User: What is the target, and where does the binder sit?

Reply: The target is the glycogen accumulation regulator GarA from Pirellulaceae. The site is mostly loops and strands, met by two helices of a 90-residue minibinder. All structures and changes in binding described here are computed, not measured.

User: The target sequence is: MNYKFVWVDTSSGIDRQQWVLIPPVTVGRCPTAEITISDGSISRKHCQFLLDPYGSLVVRDLGSKNGVYVDERRVDKAVLLPGSEVKIGVVTLRVEMTDEAVDQIDEPDSAFDLEVYDLGETQPVKILPPAEGAG

The starting binder is: QSWKELRKMYTIRFILLARKYSRKFAIALMAGLISEKDFKQYMKLDEKAKDEWEKLLKNLPDKEYVKAIIKLIERVDKEMEELLEEALAN

Here is the predicted structure of the unmutated complex.
């Protein structure tokens, strides 16, 4: 089963980048992740998308500093429905099933930049509730 | 082949090695073949390997980097395979 992961620009709704991959898929700032996003709000190995024994898509937090959010709720593990959005740091990924051809996974992402990668620790990101947070 | 080109080649090989074990341990966990404790052990070894890799990137010129990363790749491959075999034997 192929899945499309879409990096959504939440301010405009215009997609920034997409990947078509077969779970398991690791997302992180480190280029060892299949989806590599060079943003300080993302841990080196942030989360992983997997299929459970029933074929459902699951996202797991891998001990990230800023967490994994589904439906504005921080989760350790969550079953995702088609079209679900997952927020990690400042990045939102929308995940969909697809018949499109799988991207080449044997080489690092073209966005990879070794000189930027060695930034060190993840920077904290403040997450505010939509219904007015008391602080 | 220059030392700079070899640096790039072996860096890609380390990345692909890390992806190989990330997938193997994830599949084994979701299939119920290894425990959460086994997966946490994998994560600790993976973090250590990445810490070592980052030191090589920061501190070594190309030739020394190539020599060191070859050794790192060989050691990590062996350690990860042994860990997986032990976890599956439970």

The first trial edits the binder from L to Y at position 16 and R to T at position 19. Is that likely to harm binding?

Reply: Yes, it is predicted to be very harmful. In helix 1, L16 rests on target D106, while R19 hydrogen-bonds to the target backbone at P31, T32, A33 and I105. The variant has no reliable placement. Threonine probably cannot span those loops, though either edit could be responsible.

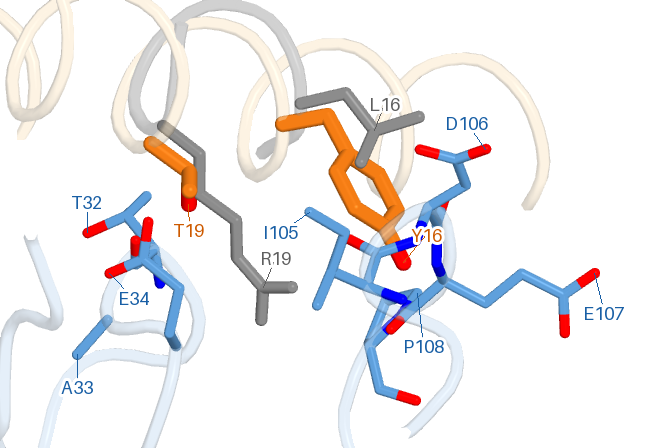
L to Y at position 16 and R to T at position 19, overlaid on the earlier pose near target T32, I105 and D106, with old side chains gray, new ones orange and target residues blue. The close-ups each come from a single predicted structure, whose polar contacts are dashed; the discussion ignores those that don't recur across predictions.

User: Is binding enhanced by A to M at position 18?

Reply: Yes, predicted binding is enhanced, and this becomes the incumbent, the best design so far. Both residues touch target T32, and the longer, flexible methionine may cover it better, although binder R19 loses its hydrogen bond there.

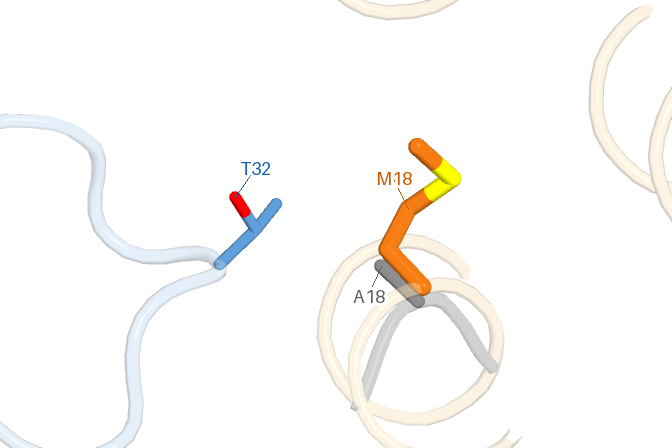
A to M at position 18, beside target T32.

User: Would D to W at position 46 disrupt binding?

Reply: Yes, severe disruption is predicted. D46, in helix 2, forms a salt bridge with target K45. Tryptophan removes the charge and adds bulk, which may be why no convincing complex emerges.

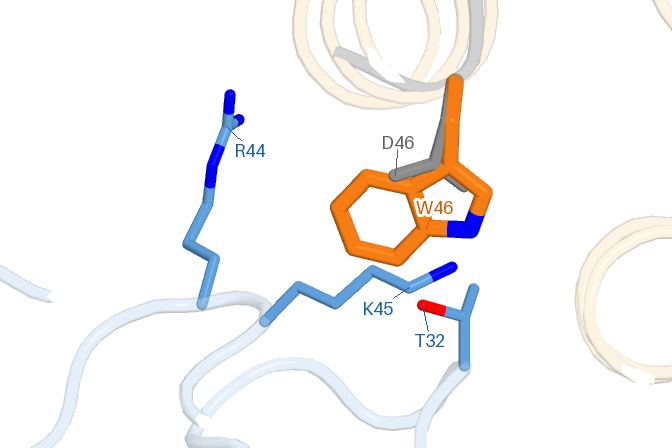
D to W at position 46, overlaid on the earlier pose near target R44 and K45.

User: Is binding preserved, improved or reduced following M to Y at position 18?

Reply: Greatly reduced, in the prediction. Tyrosine still meets target T32, but the binder shifts, and its T11 gains contact with target L114. A rigid ring seems to fit here less easily than methionine.

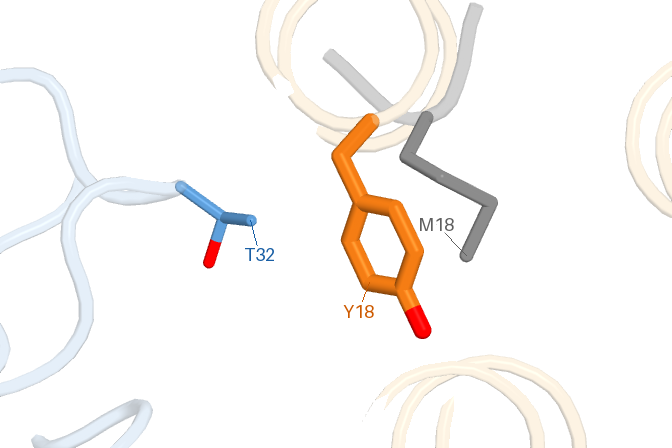
M to Y at position 18, beside target T32.

User: Are E to Q at position 36 and K to F at position 50 likely to be harmful together?

Reply: Yes, harm is expected. The salt bridge from E36 to target R60 becomes a hydrogen bond. F50 keeps lysine's contact with target C30 and adds P31 and R44, but the binder moves, and its S22, Y42 and M43 lose target K45. Either edit may contribute.

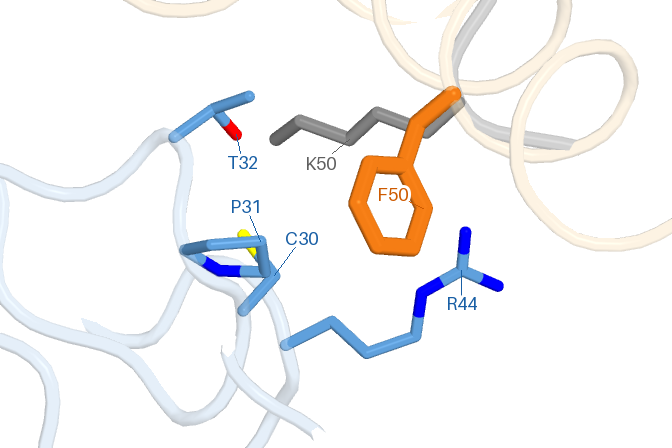
K to F at position 50 near target C30, P31 and R44, with the old binder overlaid on the new pose.

User: Does I to N at position 12 enhance binding?

Reply: Yes, modelled binding is enhanced, and the edit joins M18 in the incumbent. I12 touches target P108 and A111, whereas N12 keeps only P108. Elsewhere, binder E54 gains target L119. These contacts do not clearly explain the improvement.

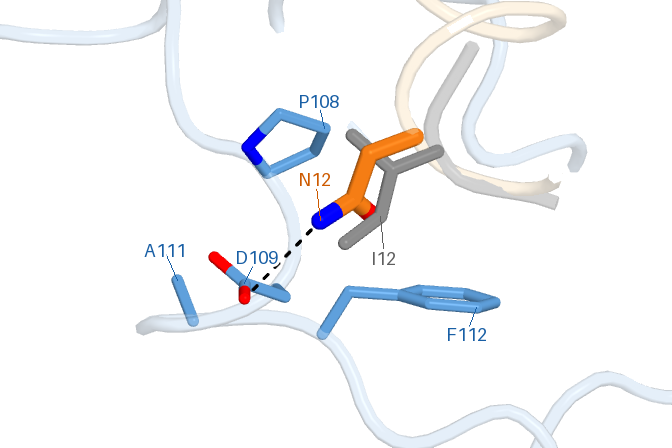
I to N at position 12, near target P108, A111 and F112.

User: Would I to M at position 15 disrupt binding?

Reply: Yes, predicted binding suffers badly. I15 nestles against target P31, T32 and P108, while the methionine variant cannot be placed with confidence. Both are hydrophobic, so isoleucine's branched shape probably matters.

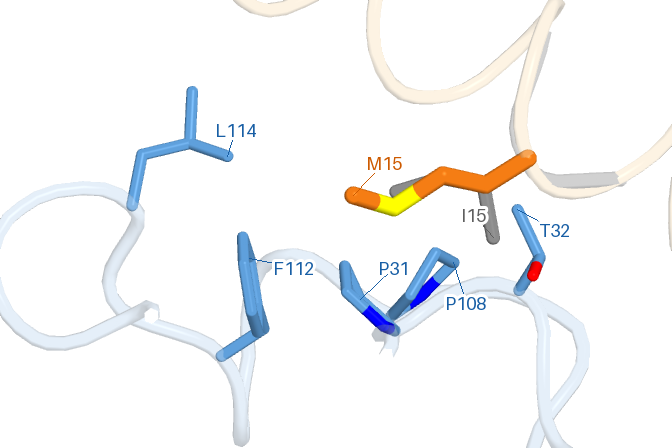
I to M at position 15, overlaid on the earlier pose near target P31, T32 and P108.

User: Is binding preserved, improved or reduced after A to G at position 26?

Reply: A large reduction is predicted. Alanine's methyl group sits on target P24, whereas glycine only grazes target Q48 and L50. Binder S22, R23 and L29 gain contacts, but the missing methyl and glycine's weak helix preference may outweigh them.

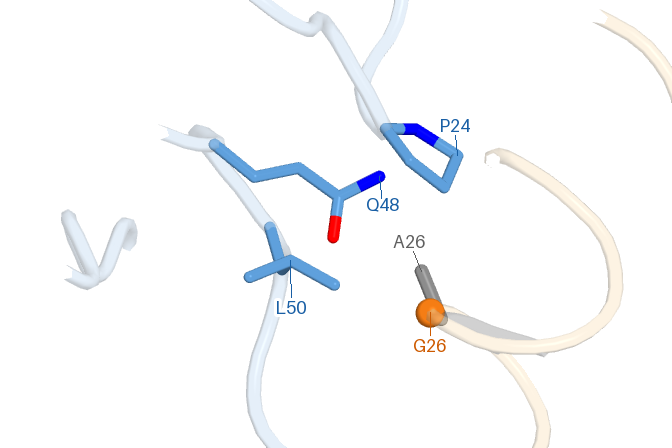
A to G at position 26, near target P24, Q48 and L50.

User: Is R to E at position 19 likely to be harmful?

Reply: Yes, it is expected to be very harmful. R19 donates hydrogen bonds to the target backbone at P31, A33 and I105, and lies against target E34. Glutamate cannot donate those bonds and may repel E34, consistent with the lack of a dependable pose.

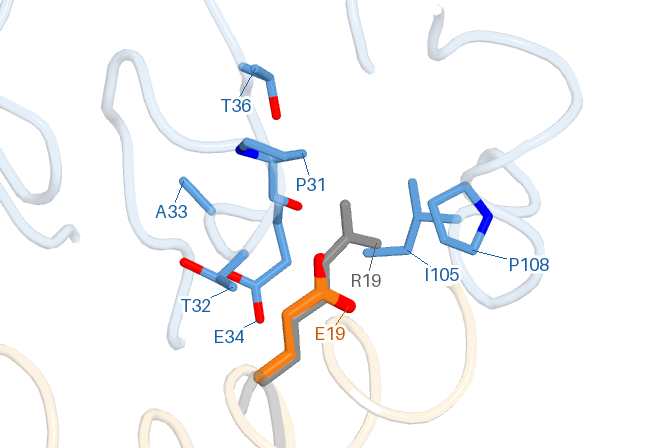
R to E at position 19, overlaid on the earlier pose near target P31, A33, E34 and I105.

User: Is binding enhanced by M to R at position 30 with K to E at position 58?

Reply: No, predicted binding is sharply diminished. M30 lies against target L50 and D52, while binder K58 only brushes target L119. The variant finds no clear placement. Losing methionine's nonpolar packing is a plausible cause, but the trial does not separate the edits.

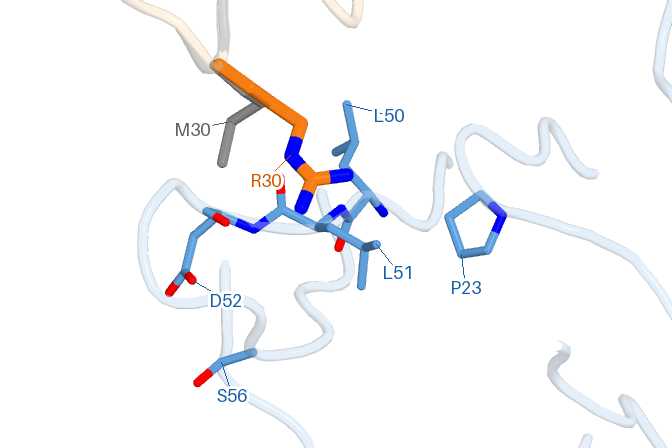
M to R at position 30, overlaid on the earlier pose near target L50 and D52.

User: Would W to E at position 3 with A to T at position 26 disrupt binding?

Reply: Yes, computed binding weakens. Neither residue at position 3 makes lasting target contact. T26 keeps target P24, adds Q48 and L50, and hydrogen-bonds to Q48. Those gains do not explain the decline, which could come from either edit.

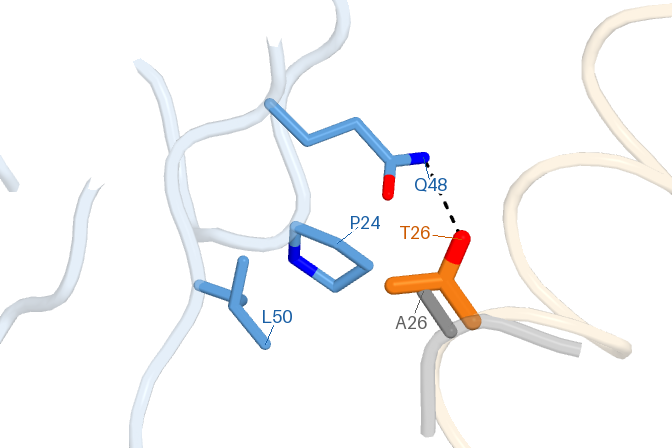
A to T at position 26, near target P24, Q48 and L50.

User: Does W to L at position 53 leave binding preserved, improved or reduced?

Reply: Heavily reduced, according to the prediction. The broad ring of W53 reaches from helix 2 to target P31, L114 and Y117. Leucine is probably too small to bridge them, and the binder's placement becomes uncertain.

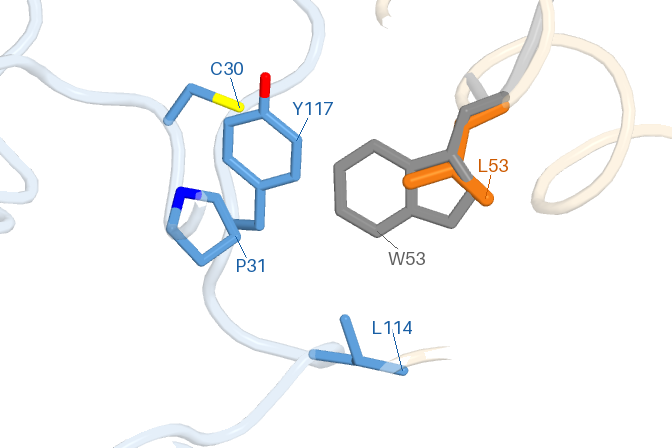
W to L at position 53, overlaid on the earlier pose near target P31, L114 and Y117.

User: Are R to Y at position 19 and A to W at position 26 likely to harm binding?

Reply: Yes, great harm is predicted. The edits replace both the arginine that bonds to the target backbone and the small residue against target P24, leaving no trustworthy pose. Lost hydrogen bonds, crowding or both could account for it.

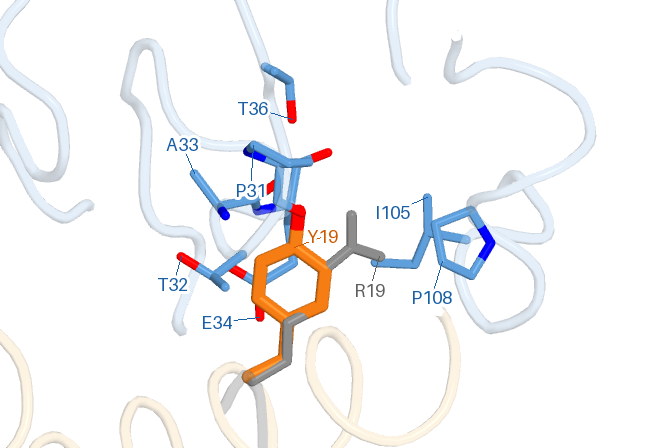
R to Y at position 19, overlaid on the earlier pose near target P31, A33 and I105.

User: Is binding enhanced by S to T at position 22?

Reply: No, modelled binding is greatly diminished. S22 hydrogen-bonds to target T26, K45 and Q48. Threonine retains a hydroxyl, yet the variant has no settled placement, suggesting little room for its extra methyl.

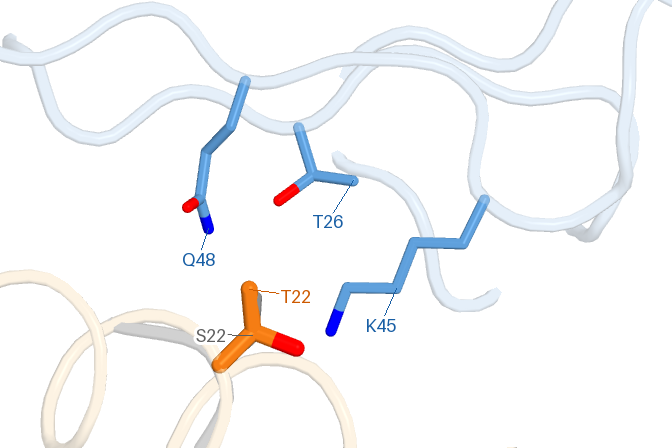
S to T at position 22, overlaid on the earlier pose near target T26, K45 and Q48.

User: Would K to Y at position 50 disrupt binding?

Reply: Yes, weaker binding is predicted. K50 touches target C30 and sits near the like-charged target R44. Tyrosine contacts both, plus P31, but the binder shifts: its S22 and Y42 lose target K45, and its W53 loses target Y117. The phenylalanine variant also shifts, so a ring may be too bulky here.

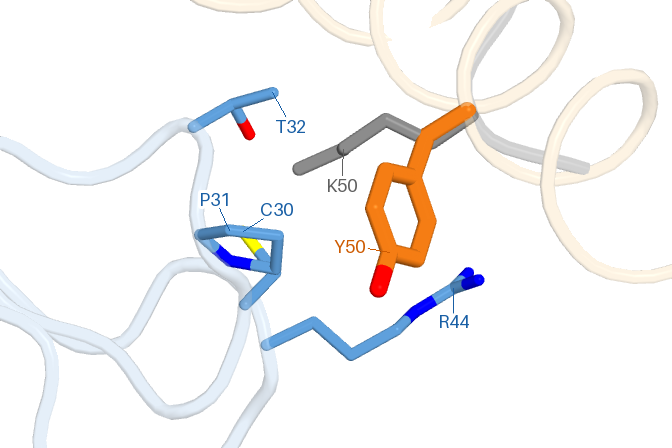
K to Y at position 50 near target C30, P31 and R44, with the old binder overlaid on the new pose.

User: Is binding preserved, improved or reduced following E to V at position 36 and D to E at position 46?

Reply: A steep reduction is expected. Binder E36 and D46 pair with target R60 and K45 respectively, and the variant lacks a reliable pose. Valine cannot form a salt bridge and glutamate may overreach, but their separate effects are unknown.

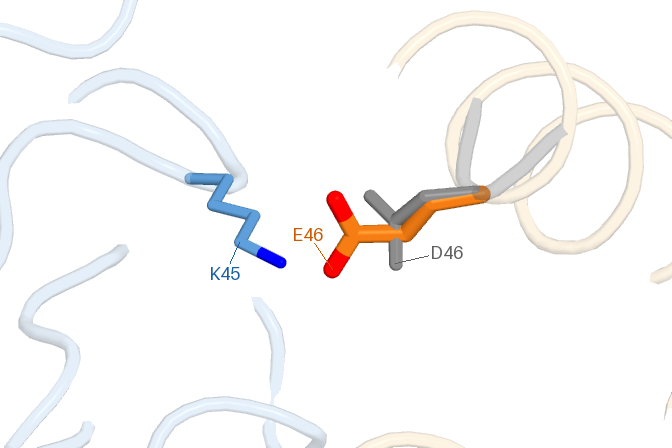
D to E at position 46, overlaid on the earlier pose beside target K45.

User: Is R to F at position 23 likely to be harmful?

Reply: Yes, the predicted harm is large. R23 forms a salt bridge with target E34. An uncharged ring cannot replace that pairing, which may be why no well-defined complex results.

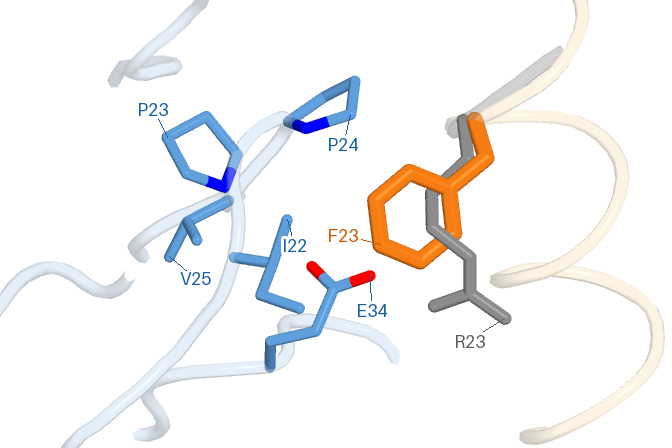
R to F at position 23, overlaid on the earlier pose near target I22, P24 and E34.

User: Does I to K at position 27 enhance binding?

Reply: No, computed binding is diminished. Both side chains touch target P24, and binder K50 gains target T32, so the contacts offer no clear cause. Proline's nonpolar ring may prefer a hydrophobic neighbor.

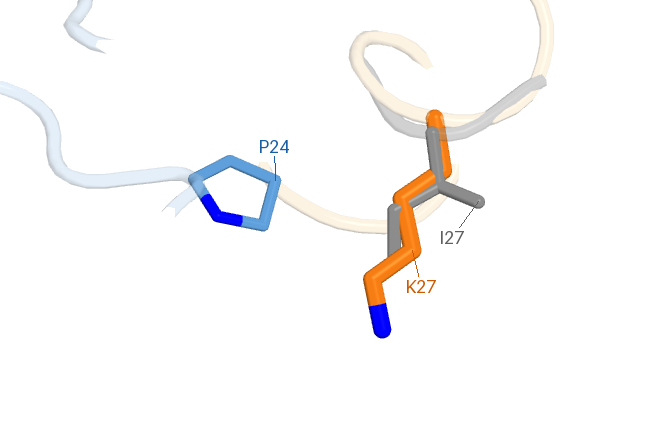
I to K at position 27, beside target P24.

User: Would R to K at position 13 with K to I at position 50 disrupt binding?

Reply: No, the pair is predicted to enhance binding, and both edits enter the incumbent. Position 13 has no persistent target contact either way. I50 lies against target C30, R44 and K45, plausibly relieving charge repulsion without a ring's bulk, though neither edit is tested alone. Binder S22, Y42 and M43 lose target K45, so those contacts appear dispensable.

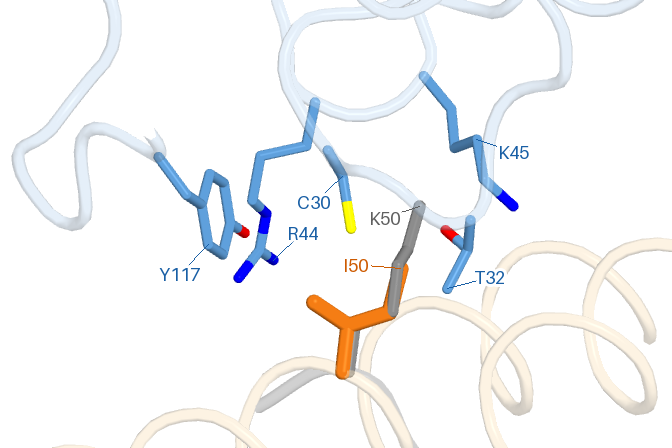
K to I at position 50, near target C30, R44 and K45.

User: Which design is best overall?

Reply: This last incumbent, predicted to bind far better than the start. It carries I to N at position 12, R to K at position 13, A to M at position 18 and K to I at position 50. In its confidently modelled interface, N12 rests against target F112.

Its sequence is: QSWKELRKMYTNKFILLMRKYSRKFAIALMAGLISEKDFKQYMKLDEKAIDEWEKLLKNLPDKEYVKAIIKLIERVDKEMEELLEEALAN

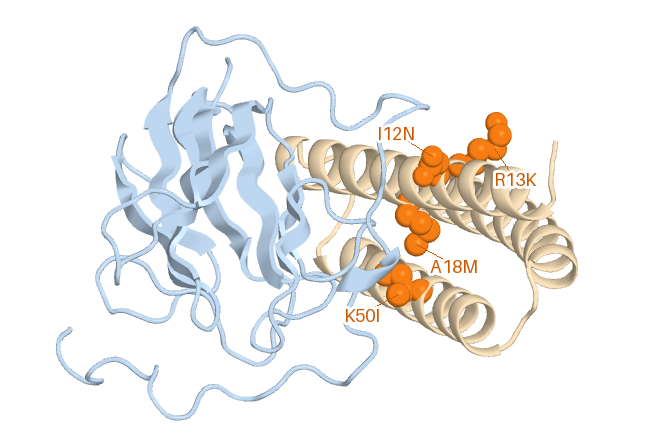
The final complex, with the target pale blue, the binder pale orange and side chains that differ from the start as orange spheres.

User: What does this target want from a binder?

Reply: On helix 1, the predictions favor branched I15 against target P31 and T32, flexible M18 on target T32, and arginines at 19 and 23 for the target's backbone and nearby acidic residues. They also favor asparagine at 12, small S22 bonding to target T26 and Q48, and nonpolar A26 and I27 over target P24.

On helix 2, they favor acidic D46 opposite target K45 and broad W53 across target P31, L114 and Y117. Support for hydrophobic M30 on target L50, acidic E36 by target R60 and aliphatic I50 by target R44 comes only from paired edits.

The predictions disfavor aromatic rings at binder positions 18, 23, 46 and 50, glutamate at 19, glycine at 26, lysine at 27 and a smaller side chain at 53. Even conservative edits at 15 and 22 are expected to be costly.